Nanobody variants against the UPF0250 protein CMP07_13270

The starting design was a 117-residue nanobody that sat with its framework face and CDR2 against the strands of UPF0250 protein CMP07_13270, from Gammaproteobacteria, while CDR3 reached toward a helix.

Target sequence: MNIKLDTEGALEFPCRYPVKAMTHARERALDQVITAIANQGADPDRASVTVRPSRNGRFQSITVEVHAQSRTQLESVYSSLRALDVVVMTL

Starting nanobody: QWQLVESGGGLVQAGGSLRLSCTASGFTVSRVNIGWYRQTAGNEREWVAFILTNGSTDYADSVKGRFTISRDNAKNTVYLQMNSLKPEDTAVYYCAAGDKRINYESWGQGTPVTVSS

Folding the sequences together gives this model.
């Protein structure tokens, strides 16, 4: 995915942005991540979803492309993800 | 204000080792999840390792068996010991805290690591 940047390397909005969440490897983790993004209005793209288990298999990396209208919205997506019990880190 | 400062990067020959440091100010590292990630020019950020508040650690497959994350609570610092370095490990390395009070814009300039063949 190509991230659009302005002439100074900052994100240009609106944009498609790959949001990453490290979660516990639980059955509903993906659904919770998608719901949190959608609740912020950021249009998560289910076709873009990738899930990569960690080396020990207790955790997973979830990447979802979102359509962010502004930096404030993108920040609200990350805040919503961090509030989920299943999410241990965002990236 | 909460800050994380990365240090310890540099130039190293393939097969060599480096220890990166991530020192926190304004909060206690043992009370948050801490992770390392890296980024090369033109690529997405890649997760490398994390250490959770309960001491659990995990790693990306790409660094399997070569990197070790640890925490020194007395120094309020998290380390990434990188052994058997390969040219593919060349990147700017960043640390991050898993806490909703720290957003991704609080990440500093990182610490560059160059591994030459």

Numbering is sequential along each chain, not by an antibody scheme, and residues belong to the nanobody unless marked as the target's. Every structure, gain, loss and unchanged result here was computed rather than measured.

W47, F50 and L52 covered a hydrophobic patch formed by target M22, F59 and V88, while Y37 and W107 rested on target L91. D58 and the Y59 backbone hydrogen-bonded to the target's S54–N56 loop, and N33 to the backbone of target V88. E44 and E105 formed salt bridges with target K20 and R71, respectively.

The first variant, G35P with D58Y, was predicted to diminish binding sharply, and gave no reliable pose. Tyrosine removed the carboxylate that had engaged the target loop, and proline may have distorted the nanobody's strand, but the two effects could not be separated.

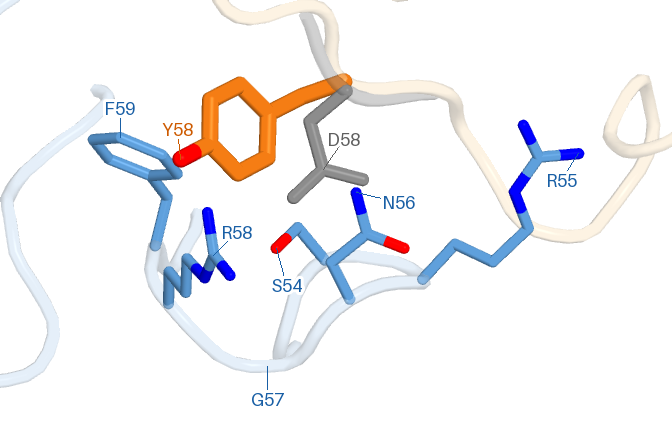
D58Y laid onto the earlier pose beside target S54–F59, with the old side chain gray, the new one orange and target residues blue. Here and below, any dashes link polar atoms that lie close in one sampled model; some don't hold up in repeat predictions, and the text doesn't count them.

With L52T and I102Y, the modelled interaction got stronger. The smaller T52 kept target F59 but lost target V88, and Y102 had no lasting contact where the I102 backbone had bonded to target R82. The pose shifted, breaking the N33 bond and E105 salt bridge, while K100 gained bonds to the backbone of target R82 and L84, and D58 to that of target R58. The benefit may therefore have been indirect. This became the running best.

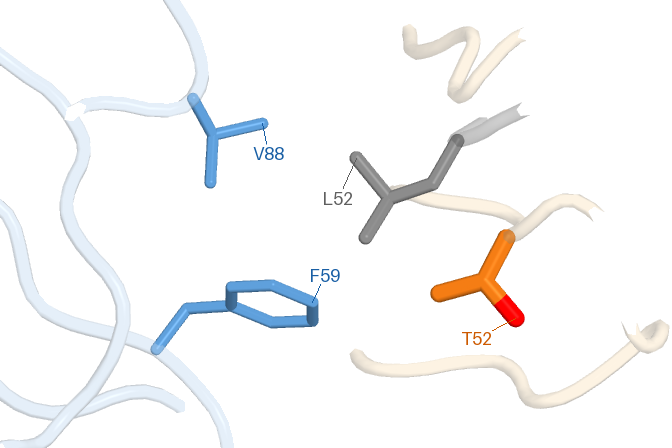
L52T beside target F59 and V88.

Next came S56T and Y102I, which were expected to reduce affinity. T56 packed against target R58 and F59, where serine had only grazed the former, but K100 lost its new bonds. Neither residue at position 102 held a steady contact, so tyrosine may have helped by shaping CDR3. The running best stood.

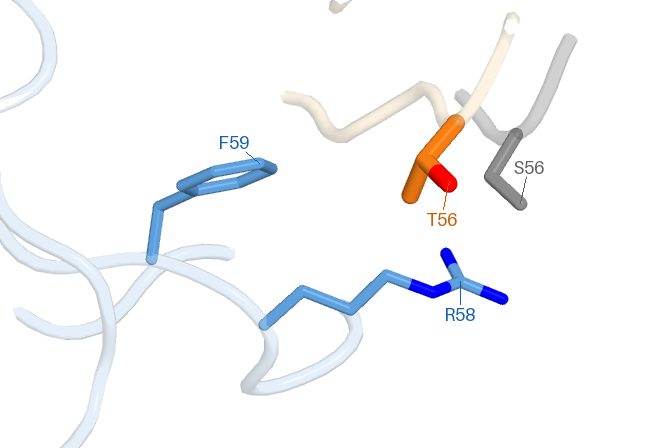
S56T beside target R58 and F59.

Combining T57V, D58G and E105D left predicted binding about the same, and the variant was not kept. Positions 57 and 58 gave up their hydrogen bonds to the target loop, and D105 lost the contacts glutamate had made with target R82, M89 and T90. The pose shifted and N33 regained its bond to target V88, though that hardly explains why so much loss was tolerated.

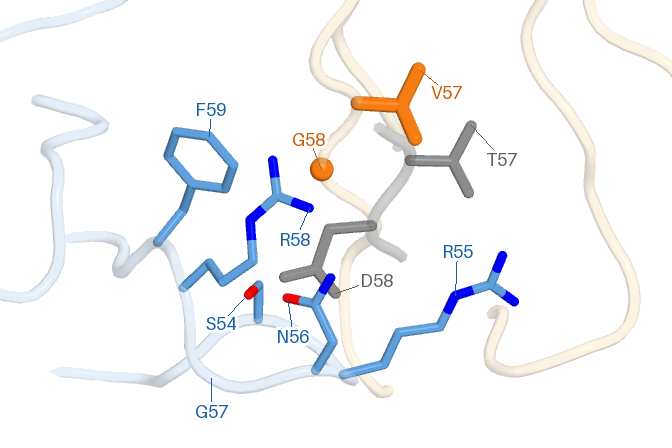
D58G and T57V alongside target S54–F59.

The variant carrying D58N, K100M and S106V was far less likely to bind, by the model, and could not be placed with confidence. Methionine lacks the ammonium group that K100 had offered to the backbone of target R82, L84 and V87, and asparagine removed the charge facing the target's S54 loop. Either seems a likelier cause than replacing S106, which had no stable contact.

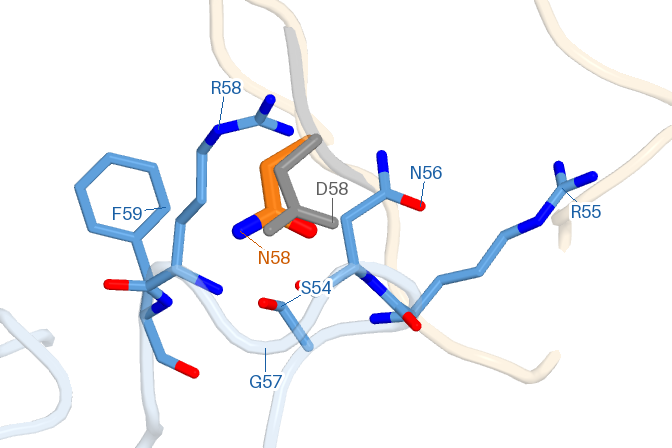
D58N superimposed on the earlier pose, with target S54–F59.

T52L, S56T and Y104R together were predicted to boost binding. Leucine again spanned target F59 and V88, and T56 also leaned on target F59, plausibly covering the hydrophobic patch better. R104 only brushed target R82, replacing a tyrosine that by then had no steady contact. N33 recovered its bond to target V88 and packed against target M89, although some CDR2 bonds to the target loop were lost. All three substitutions entered the running best.

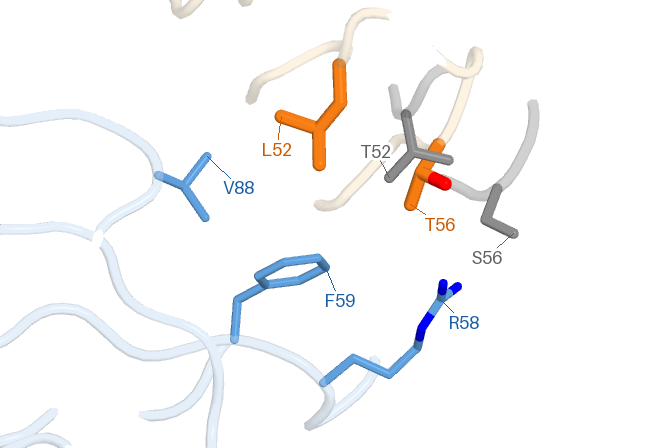
T52L and S56T with target R58, F59 and V88.

D58Q with N103R made the modelled interaction much weaker, leaving no dependable pose. D58 had hydrogen-bonded to target S54 and N56, and N103 to target S79 and R82. Longer side chains may have fitted neither site, and arginine would have brought positive charge close to target R82.

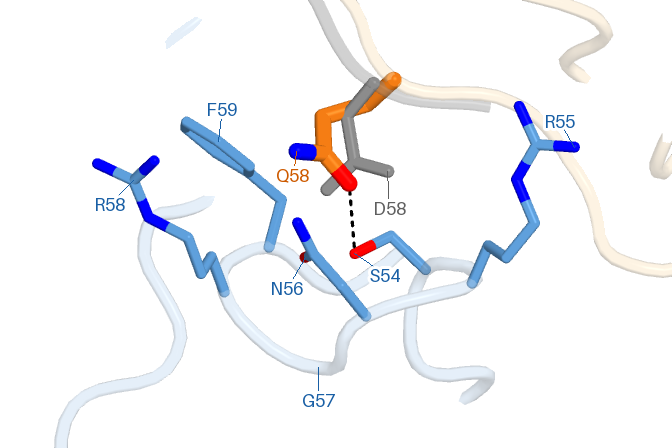
D58Q beside target S54–F59.

Pairing N33Y with T57S was expected to lower affinity. Tyrosine lay against target V88 but gave up asparagine's hydrogen bond to that residue's backbone and its contact with target M89. A new backbone bond from S57 to target R58 apparently did not compensate.

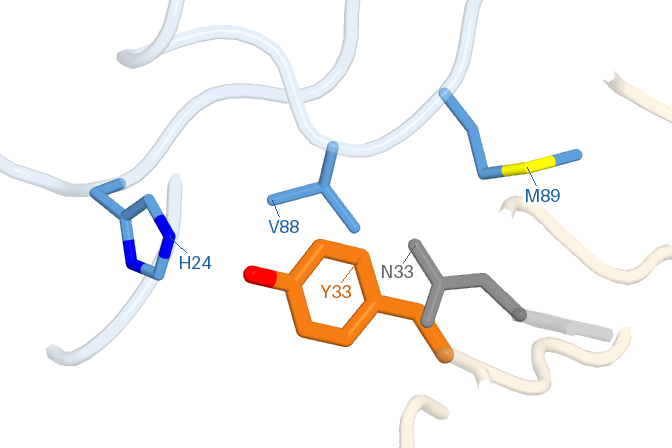
N33Y with target H24, V88 and M89.

N33Y was then paired with Y59R, and predicted binding fell. Y33 made the same exchange, while R59 kept the backbone bond to target R55, albeit placing one arginine beside another. F50 also came off target M22. The shared substitution suggests that a small polar residue suited position 33 better, though it was never changed alone.

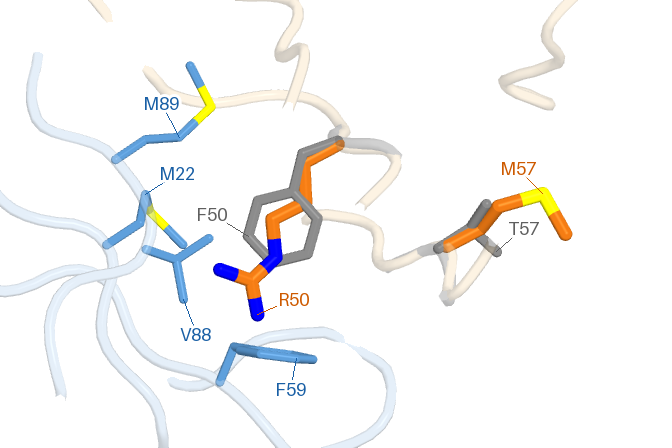
F50R and T57M laid onto the earlier pose, with target M22, F59, V88 and M89.



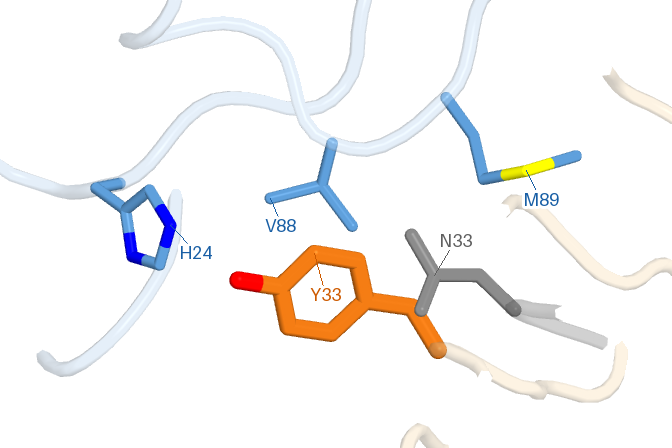
N33Y beside target H24, V88 and M89.

I34T, Y59T and A96V were expected to enhance affinity. Valine packed against target M89, which alanine had scarcely reached, a sensible pairing of nonpolar side chains. T34 remained at the edge of that methionine, and T59 preserved the backbone bond to target R55. R45 gained packing on target Y17 and bonds to the backbone of target P18 and L91, while F50 left target V88. Both the valine and the framework contacts may have contributed. This became the running best.

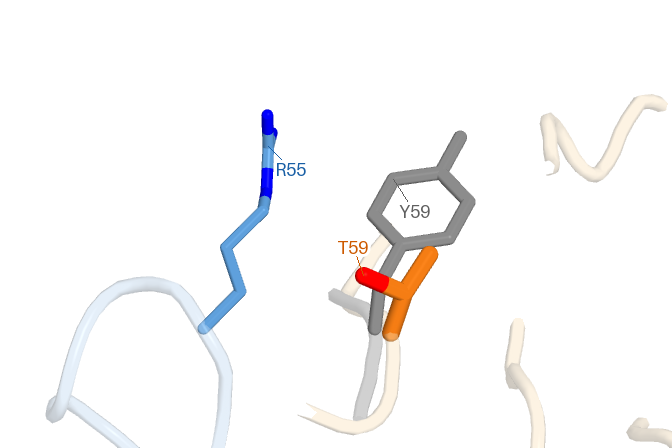
Y59T beside target R55.

With L52Y and E105S, the nanobody was much less likely to bind, by the model. Y52 held target F59 but not target V88. Serine kept a bond to the backbone of target T90 but lost glutamate's bond to that side chain and its salt bridge with target R82. The pose shifted, and N33 lost its bond too. Added bulk at 52 or lost charge at 105 could have been responsible.

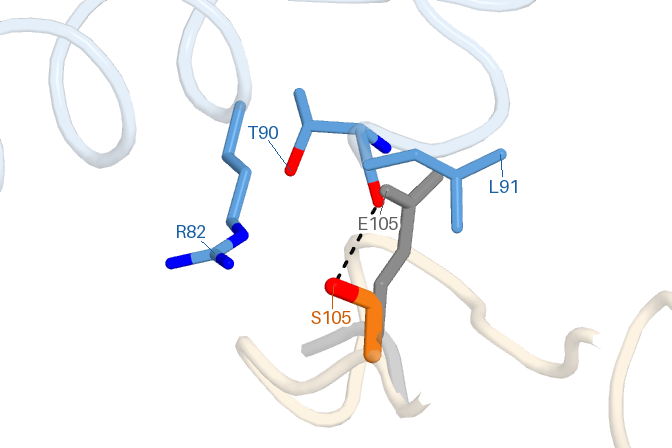
E105S with target R82, T90 and L91, the old nanobody laid onto the new pose.

D58N and N103Q were predicted to diminish binding greatly. N58 retained only packing on target F59, and Q103 touched target A83 instead of bonding to target S79 and R82. In the shifted pose, T59 also lost its bond to target R55. Two chemically modest substitutions had thus removed hydrogen bonds at both the loop and the helix.

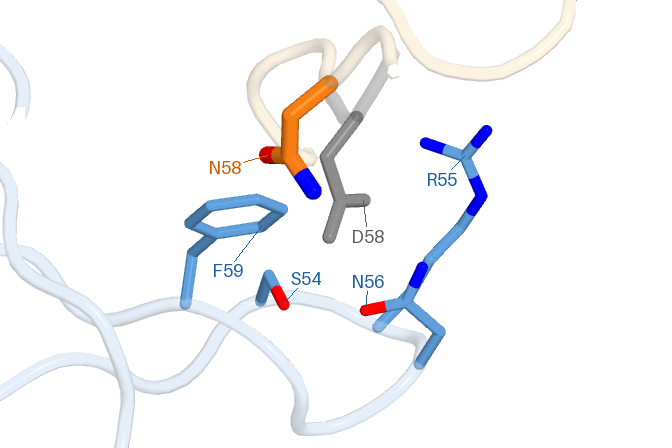
D58N with target S54, R55, N56 and F59.

Introducing K100I, N103L and E105F weakened the modelled interaction severely, and no trustworthy pose emerged. The original side chains had made a polar network around target S79, R82 and T90 and the intervening backbone. Their hydrophobic replacements could supply none of those side-chain hydrogen bonds, which probably accounts for the result.

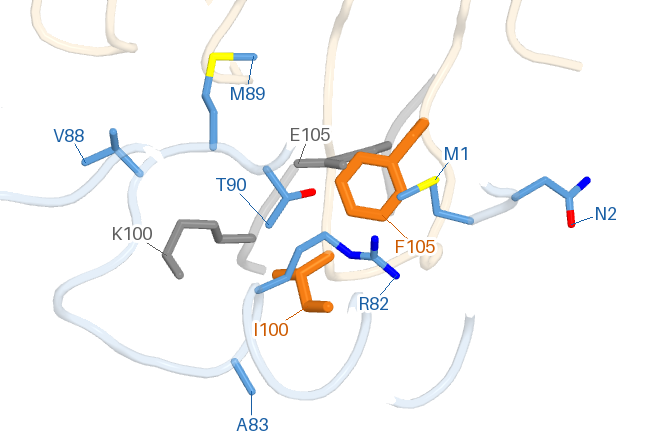
K100I and E105F laid onto the earlier pose near target R82, A83 and V88–T90.

For T56Y with E105D, the expected affinity went down. Tyrosine lost threonine's packing on target F59 and only skimmed target R58, and D58 also lost contact with target F59. D105 kept the salt bridge to target R82 and the bond to the side chain of target T90, but no longer bonded to its backbone.

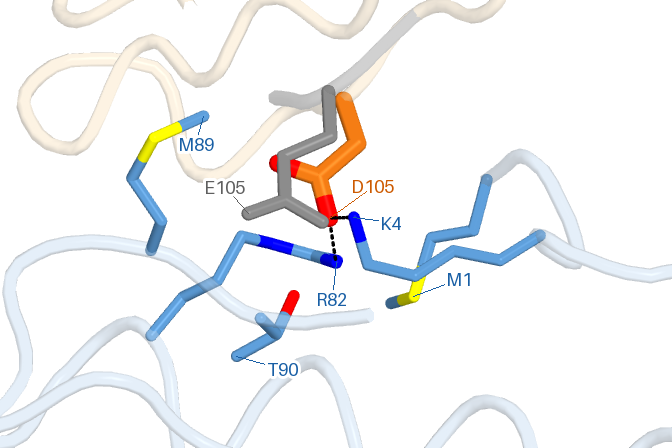
E105D with target M1, K4, R82, M89 and T90.

T59S, N103D and E105D produced no appreciable change in predicted binding and were not carried forward. S59 maintained the backbone bond to target R55. D103 still bonded to target S79 and joined D105 in forming salt bridges with target R82. That added pairing may have offset the lost bonds to the target backbone, or T56Y may have been the costlier part of the preceding variant.

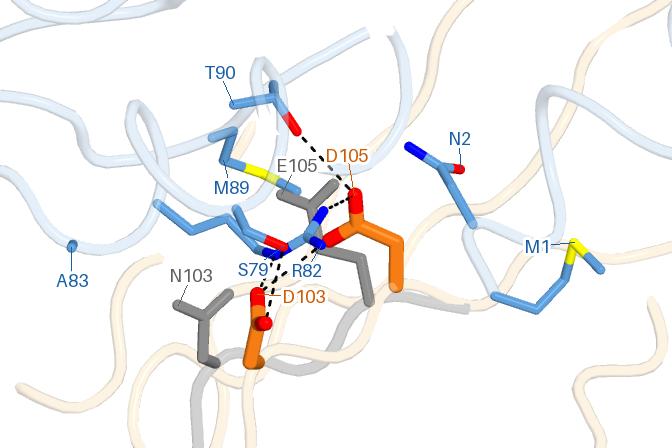
E105D and N103D near target S79, R82 and T90.

T34I, F50W and N103D were expected to reduce affinity substantially. I34 lost a marginal contact with target M89, W50 reached target V88 as well as target M22 and F59, and D103 again engaged target S79 and R82, adding a backbone bond to target M1. Elsewhere, however, N33 and R45 lost bonds to target V88 and Y17, respectively. Since N103D had just been tolerated, I suspect the larger ring disturbed its neighbours, though T34I cannot be excluded.

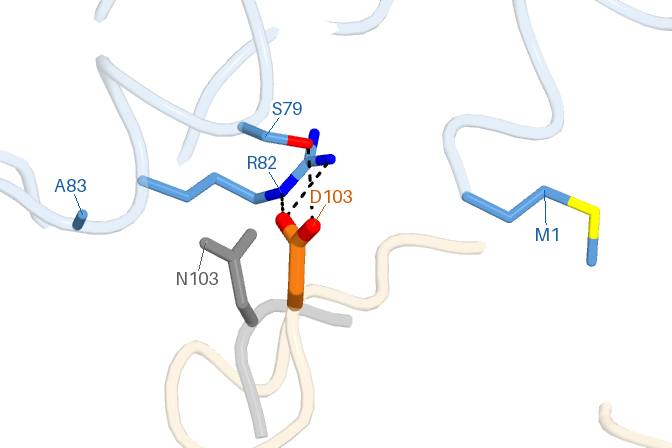
N103D with target M1, S79, R82 and A83.

Under D58N, N103G and R104G, the modelled interaction became far weaker. N58 kept only target F59, G103 lost the bonds to target S79 and R82, and position 104 stayed peripheral. R45 also lost its bonds to target P18 and L91. Adjacent glycines may additionally have loosened CDR3.

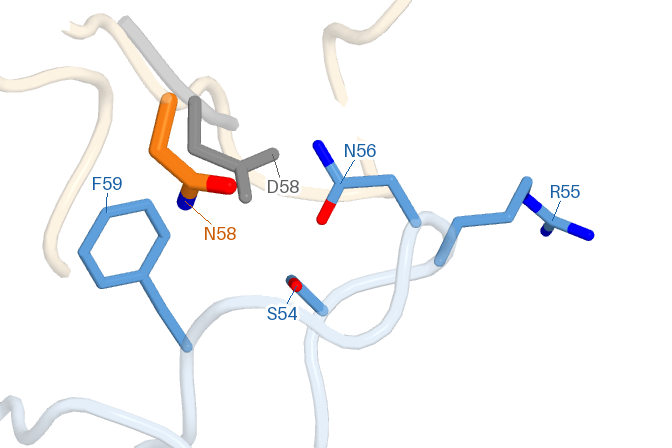
D58N beside target S54, R55, N56 and F59.

The best design overall was the one that added I34T, Y59T and A96V to the retained S56T, I102Y and Y104R. It was predicted to bind far better than the start, with moderate confidence in its interface.

Final nanobody: QWQLVESGGGLVQAGGSLRLSCTASGFTVSRVNTGWYRQTAGNEREWVAFILTNGTTDTADSVKGRFTISRDNAKNTVYLQMNSLKPEDTAVYYCVAGDKRYNRESWGQGTPVTVSS

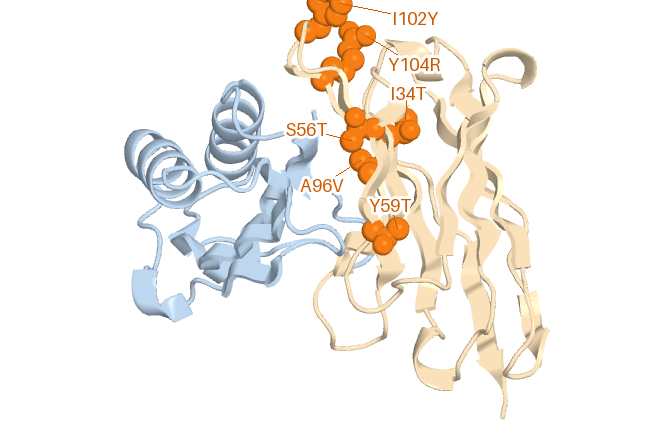
The final complex, with the target pale blue, the nanobody pale orange and side chains that differ from the start as orange spheres.

The predictions favored a hydrophobic centre with fitted polar contacts around it. W47, F50, L52 and T56 covered target M22, F59 and V88, with V96 on target M89 and Y37 on target L91. Around them, the preferred designs had an acidic E44 facing target K20, R45 and K100 donating hydrogen bonds to the target backbone, and a small amide at 33. Aspartate at 58 suited the target's S54 loop, although glycine was tolerated in one shifted pose. Target S79, R82 and T90 were best met by a short polar residue at 103 and an acid at 105. Position 59 bonded through its backbone and accepted small side chains.

Since substitutions always came in groups, the cautions are inferences. The predictions argued against added aromatic bulk at 33, 50, 52, 56 or 58, a charge at 50, amides at 58, longer side chains or glycine at 103, and hydrophobic replacements for the polar CDR3 contacts.